# Redesigning a minibinder against a bacterial transposase domain-containing protein

A tryptophan, flanked along its helix by aromatic and aliphatic side chains, marks the binding site on this bacterial transposase domain-containing protein. Nothing here is measured in a laboratory: every structure and every effect on binding is a computed prediction.

Target sequence: MSTKSTRGSPRGADATASIYSITESAKANGHEPFWYWMYVLERLPFIRTNEELDTLLPWVITPEFIKAYFKNRVFGHLR

Starting 86-residue binder: MSFEDFSSEEKKKALEEAKKRIIEETGLTEEELERKISERRPNPSEGGEMLADFVEAIRKGGKPSKRDLVEFRITALAFLEWLENQ

The two are predicted to dock like this:
Amino acid sequence: MSTKSTRGSPRGADATASIYSITESAKANGHEPFWYWMYVLERLPFIRTNEELDTLLPWVITPEFIKAYFKNRVFGHLR
Amino acid sequence: MSFEDFSSEEKKKALEEAKKRIIEETGLTEEELERKISERRPNPSEGGEMLADFVEAIRKGGKPSKRDLVEFRITALAFLEWLENQ
């Protein structure tokens, strides 16, 4: 079952551990996990550089920024 | 009710907006999209593999295909619904 050696061993395991670790870090930084991941997963397909990717880290992006982002989207006034 | 970012109503609205965007981009019907979401087995492992694939593509200067983007967004919606229900 070596099919996991390239994506199931080092990278897949790291990404899985990263999901749990990132979620706990988001909680520790005051994020509500649903809104944090909603933002990250919406933005990720548009990210082109590692510098942009780093802006999504839970200790870099603030809960206030994410709340404001969705407040502008959820109020309906801006859409 | 709780703070606006934690309200179940606001989460449902955000999920519905995300579904609407997928429908607009793909031409899927609402019924087809809901079936695809319900057929997923969302969990941190699947979310982690999805994230890893996009991070690797970014590091290599790649851009996801439209098909890969659609699969990503549907899996992301299933993961978000899983998060809301735990």

That tryptophan is target Trp37. Binder helix 4 lies across it and neighbouring Phe34 and Leu41, helix 3 reaches target Leu44 through Leu53, and helix 1 meets target Glu32 and Trp35. Every replacement is in the binder, and each variant is built on the current lead, initially the starting design.

1. Phe3 to Tyr with Glu4 to Gln is predicted to be affinity-neutral. In the N-terminal loop, Phe3 rests against target Lys67, whereas Tyr3 finds no lasting partner. Position 4 has none in either form, and the starting design remains the lead.

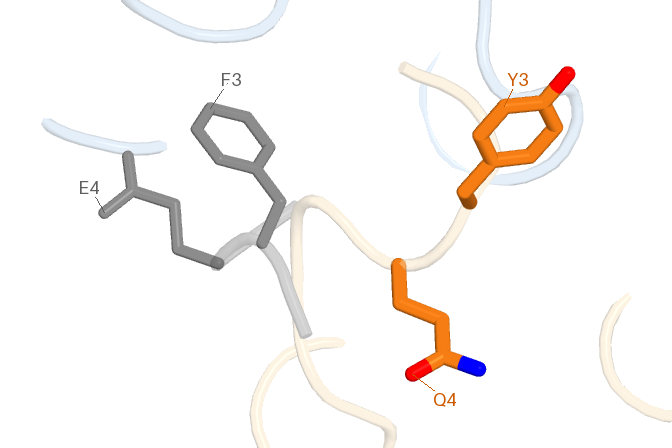
Phe3 to Tyr and Glu4 to Gln, old binder overlaid on the new pose, with old side chains gray and new ones orange; target residues, blue in other close-ups, are too distant to appear. These views use one predicted model apiece and draw its polar contacts as dashes; the text follows the consensus of the predictions, so the two can differ.

2. Predicted binding after Glu4 to Asp, Arg59 to Ile and Phe79 to Asp is reduced. Phe79 in helix 4 packs against target Ile19, Trp37 and Leu41, and aspartate loses them all, plausibly because a carboxylate is costly to bury there. Ile59 also nearly loses target Asn50, and the binder shifts. The variant is dropped.

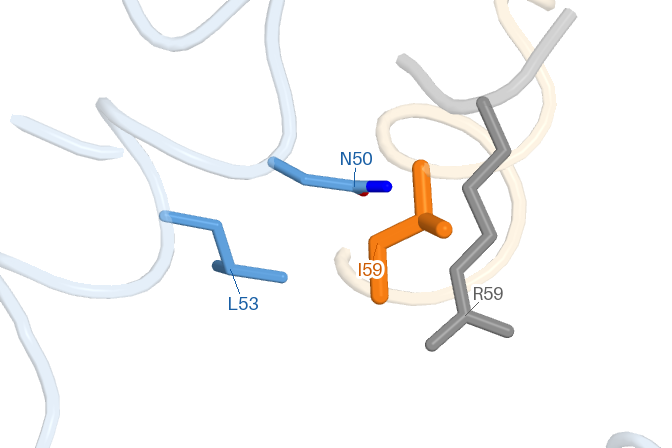
Arg59 to Ile, beside target Asn50 and Leu53.

3. The Ala76 to Leu variant's affinity is estimated to be higher than that of the current lead. This helix 4 alanine touches only target Leu41, while leucine also reaches Trp37 as the binder resettles. The longer nonpolar side chain probably fills space that a methyl group leaves empty. Leu76 is carried forward.

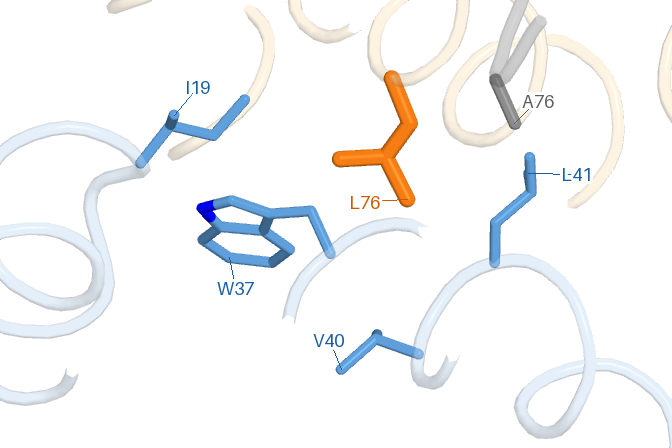
Ala76 to Leu, among target Ile19, Trp37, Val40 and Leu41.

4. With Glu49 to Trp and Leu51 to Ile, modelled affinity holds. In helix 3, position 49 makes no steady contact either way, and position 51 trades target Ala17 for Trp37. Neither replacement is kept.

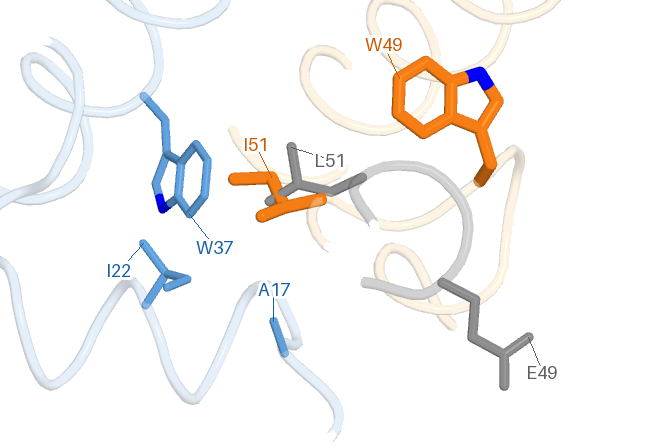
Leu51 to Ile and Glu49 to Trp, with target Ala17, Ile22 and Trp37.

5. Modelling suggests that Glu10 to Asp with Arg73 to Gln enhances recognition of the target. The shorter acid in helix 1 keeps target Trp35 and adds Val74 and Phe75. In helix 4, Gln73 sheds a positive charge and retains target Leu41 but not Pro45. Either change could account for the gain, and both enter the lead.

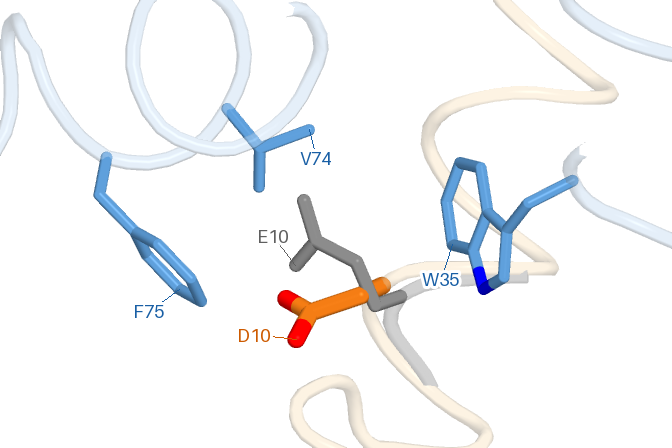
Glu10 to Asp, near target Trp35, Val74 and Phe75.

6. Relative to the current lead, Lys13 to Arg makes the predicted interaction neither stronger nor weaker. The helix 1 lysine only grazes target Val74, so little seems lost when arginine makes no steady contact. Lys13 stays.

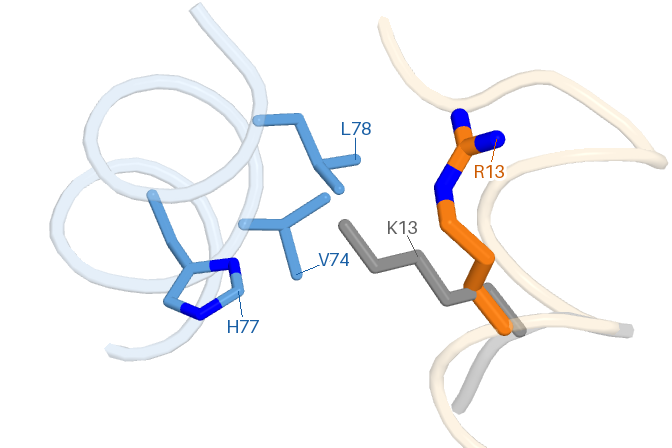
Lys13 to Arg, with target Val74, His77 and Leu78.

7. Asp10 to Ile, Gly48 to Asp and Leu76 to Trp together are predicted to be strongly affinity-reducing. Trp76 meets the same target residues as leucine (Ile19, Trp37 and Leu41), but the binder shifts, perhaps to accommodate the ring. Ile10 loses target Val74, while Asp48 in helix 3 gains a hydrogen bond to the backbone of target Ile19. The causes cannot be separated, and the lead stands.

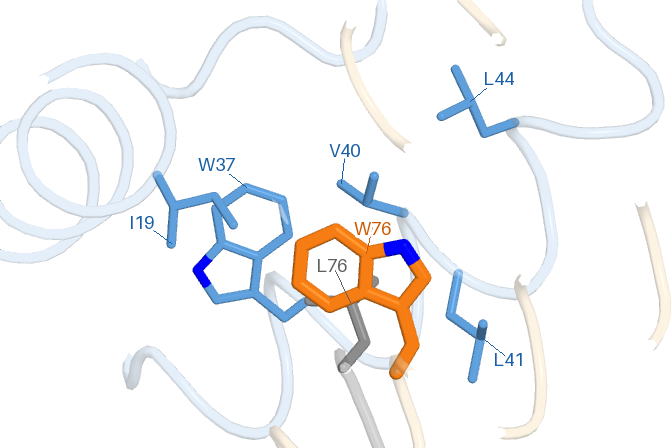
Leu76 to Trp, among target Ile19, Trp37, Val40, Leu41 and Leu44.

8. Computed binding after Phe6 to Val, Asp53 to Tyr and Ile58 to Asp is reduced. Loop residue Phe6 nestles among target Trp35, Lys67, Phe70, Lys71 and Phe75, none of which the smaller valine holds. Asp58 in helix 3 keeps target Leu53 but loses Ile47 and Thr49, and binder position 53 remains unengaged. Lost nonpolar packing is the likely cost, and nothing is retained.

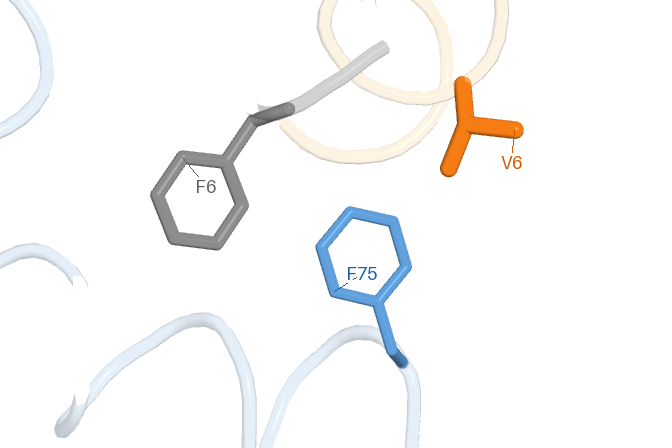
Phe6 to Val, with target Phe75 and the old binder overlaid on the new pose.

9. Ala18 to Trp, Pro44 to Ala and Glu49 to Asp give an estimated affinity below that of the current lead. Trp18 in helix 1 turns glancing contacts into packing against target Met38 and Leu41 and hydrogen-bonds to Glu42. However, binder Arg21 loses its salt bridge to that glutamate, and loop residue 44 loosens from target Tyr20. Position 49 stays marginal. The losses may outweigh the gains, and the variant is set aside.

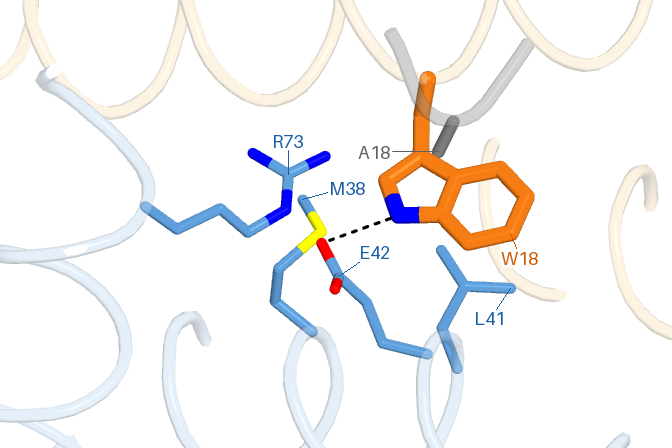
Ala18 to Trp, with target Met38, Leu41, Glu42 and Arg73.

10. As a result of Gly48 to Leu, Gln73 to Leu and Leu76 to Phe, predicted affinity decreases sharply. Phe76 keeps target Trp37 and Leu41 but loses Ile19, which Leu48 now contacts. Position 73 still meets target Leu41. As in variant 7, positions 48 and 76 grow together, so crowding at either is possible. The lead is unchanged.

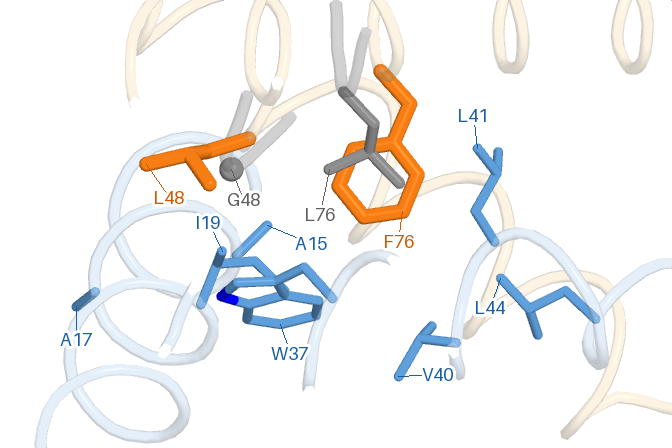
Leu76 to Phe and Gly48 to Leu, with target residues including Ile19, Trp37 and Leu41.

11. Modelling suggests that Arg21 to Asp, Thr75 to Gly and Leu76 to Arg hinder recognition. Asp21 forfeits the salt bridge to target Glu42, Gly75 loses a faint contact with target Ile19, and Arg76 keeps only target Leu41 as the binder moves. Charge is probably unwelcome on this nonpolar patch, and glycine tends to destabilize helices. None is adopted.

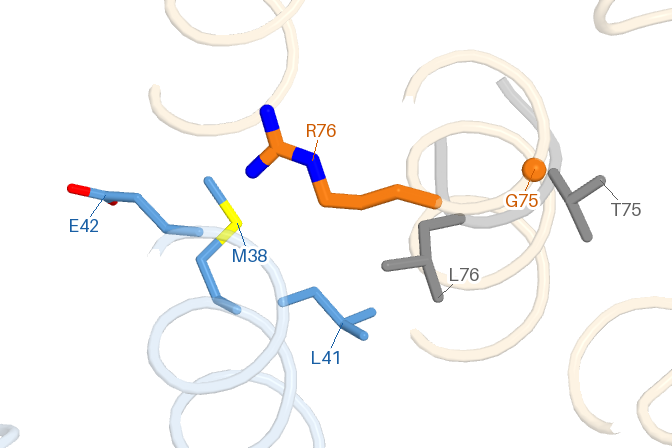
Leu76 to Arg and Thr75 to Gly, with target Met38, Leu41 and Glu42 and the old binder overlaid on the new pose.

12. Relative to the current lead, Ile58 to Thr, Gln73 to Val and Leu80 to Tyr make the predicted interaction far weaker. No reliable bound arrangement emerges, so new contacts cannot explain the result. Leu80 in helix 4 of the lead sits against target Phe34, Trp37 and Met38, where tyrosine might not fit. The variant is discarded.

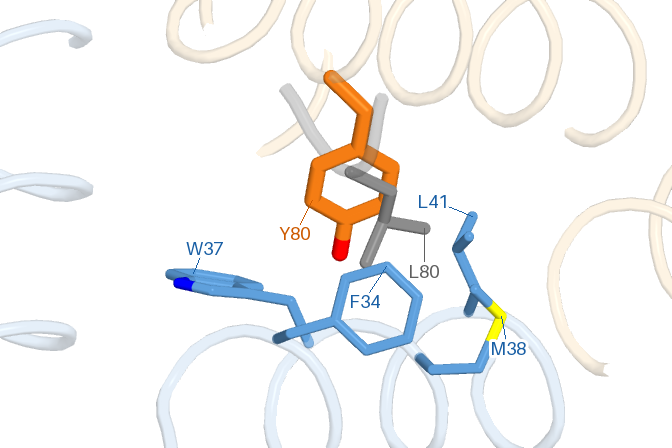
Leu80 to Tyr, with target Phe34, Trp37, Met38 and Leu41.

13. Phe3 to Tyr, Ile58 to Val and Phe79 to Leu together are predicted to be affinity-enhancing. Where Phe3 merely brushes target Lys67, Tyr3 lies against His31, Glu32, Trp35, Pro63, Ile66 and Lys67, a mixed surface that may suit a ring with a polar tip. Val58 and Leu79, smaller but still nonpolar, keep their partners. Tyr3 brings no gain in variant 1, so any benefit seems to depend on the surrounding sequence. All three join the lead.

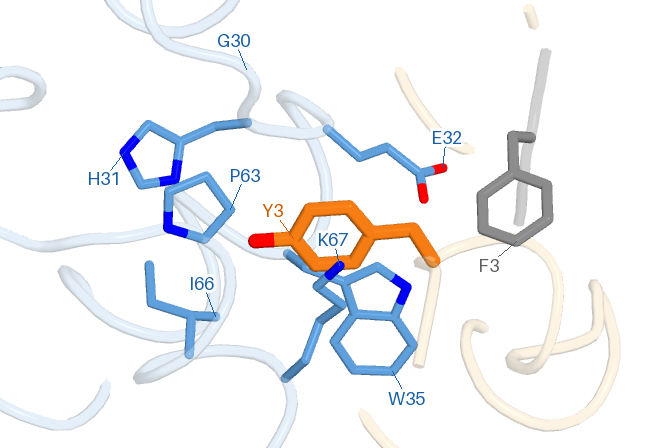
Phe3 to Tyr, with target residues including His31, Glu32, Trp35 and Lys67 and the old binder overlaid on the new pose.

14. Expected binding after Tyr3 to Phe, Val55 to Leu and Leu80 to Asn is reduced. Phe3 leaves the tyrosine's site and only skims target Lys71. Asn80 hydrogen-bonds to the backbone of target Phe34 but gives up Trp37 and Met38, while position 55 keeps target Leu53. Either loss of packing could be responsible, and the lead stands.

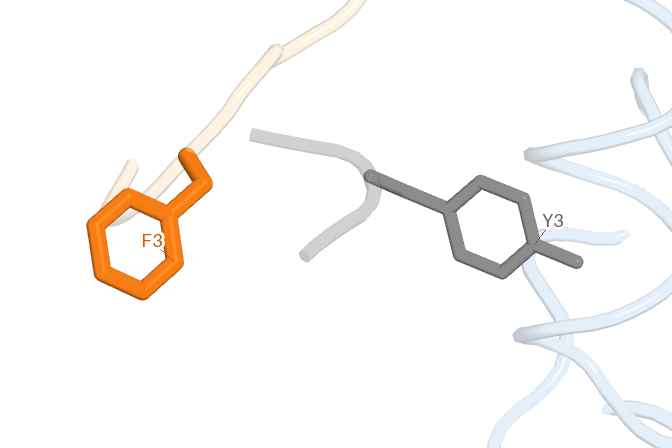
Tyr3 to Phe, old binder overlaid on the new pose, with no target residue near enough to draw.

15. The variant with Ser45 to Val and Phe54 to Trp has a lower estimated affinity than the current lead. Loop residue 45 swaps target Tyr20 for Thr16, and Trp54 in helix 3 adds target Leu53 to Leu44 and Ile47. These contacts do not clearly explain the decline. Neither replacement is kept.

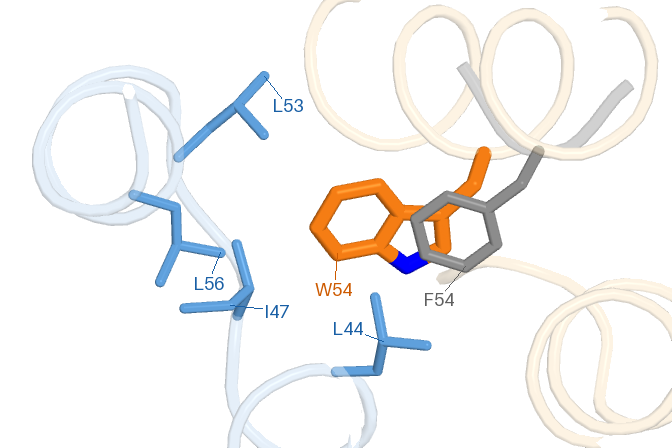
Phe54 to Trp, among target Leu44, Ile47, Leu53 and Leu56.

16. With Ser2 to Glu and Lys11 to Leu, computed affinity holds. Leu11 in helix 1 preserves packing against target Phe34 and Trp35 without the lysine's salt bridge to Glu32, suggesting that the bridge is dispensable. Position 2 stays out of steady contact, and the lead is unchanged.

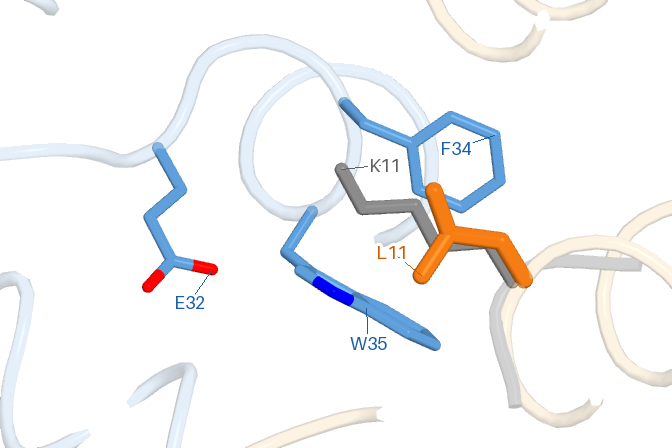
Lys11 to Leu, beside target Glu32, Phe34 and Trp35.

17. Modelling suggests that Leu76 to Lys greatly hinders recognition. Lysine keeps target Leu41 but loses Trp37, the binder shifts, and its Tyr3 parts from target His31, Glu32 and Trp35. This lone replacement supports the inference that the patch tolerates a positive charge poorly. Leu76 stays.

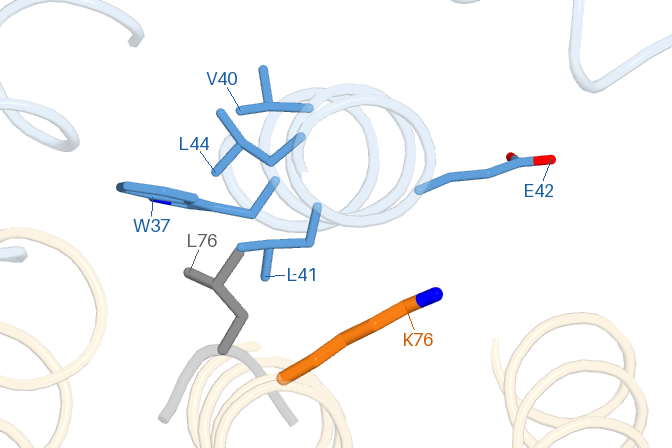
Leu76 to Lys, among target Trp37, Val40, Leu41, Glu42 and Leu44.

The best design is variant 13, predicted to bind far better than the start. It carries Phe3 to Tyr, Glu10 to Asp, Ile58 to Val, Arg73 to Gln, Ala76 to Leu and Phe79 to Leu.

Final sequence: MSYEDFSSEDKKKALEEAKKRIIEETGLTEEELERKISERRPNPSEGGEMLADFVEAVRKGGKPSKRDLVEFQITLLALLEWLENQ

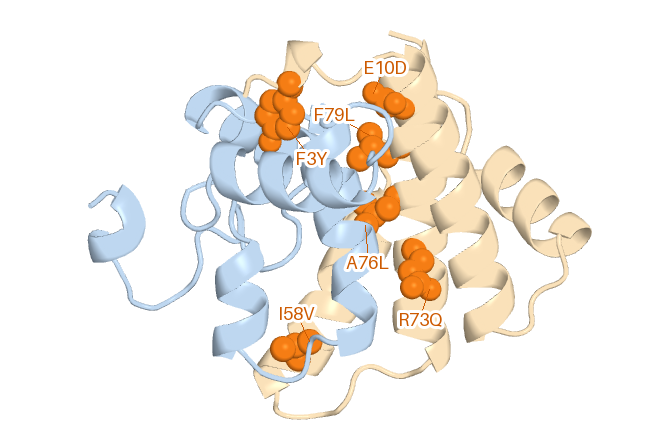
The final complex, with the target pale blue, the binder pale orange and side chains that differ from the start as orange spheres.

The predictions favor medium-sized aliphatic side chains on binder helix 4, with Leu76, Leu79 and Leu80 covering target Trp37 and its neighbours. Only Leu76 has a benefit shown in isolation. Around this core, they favor aromatic Tyr3 and Phe6 near target Trp35, and nonpolar Phe54 and Val58 near target Ile47. Asp10 and Gln73 are favored as a pair.

Above all, the predictions argue against positive charge at binder position 76. Less certainly, because the replacements come in combinations, they disfavor aromatic rings at 76, enlarging Gly48, shrinking Phe6, and polar or charged side chains at 58, 79 and 80.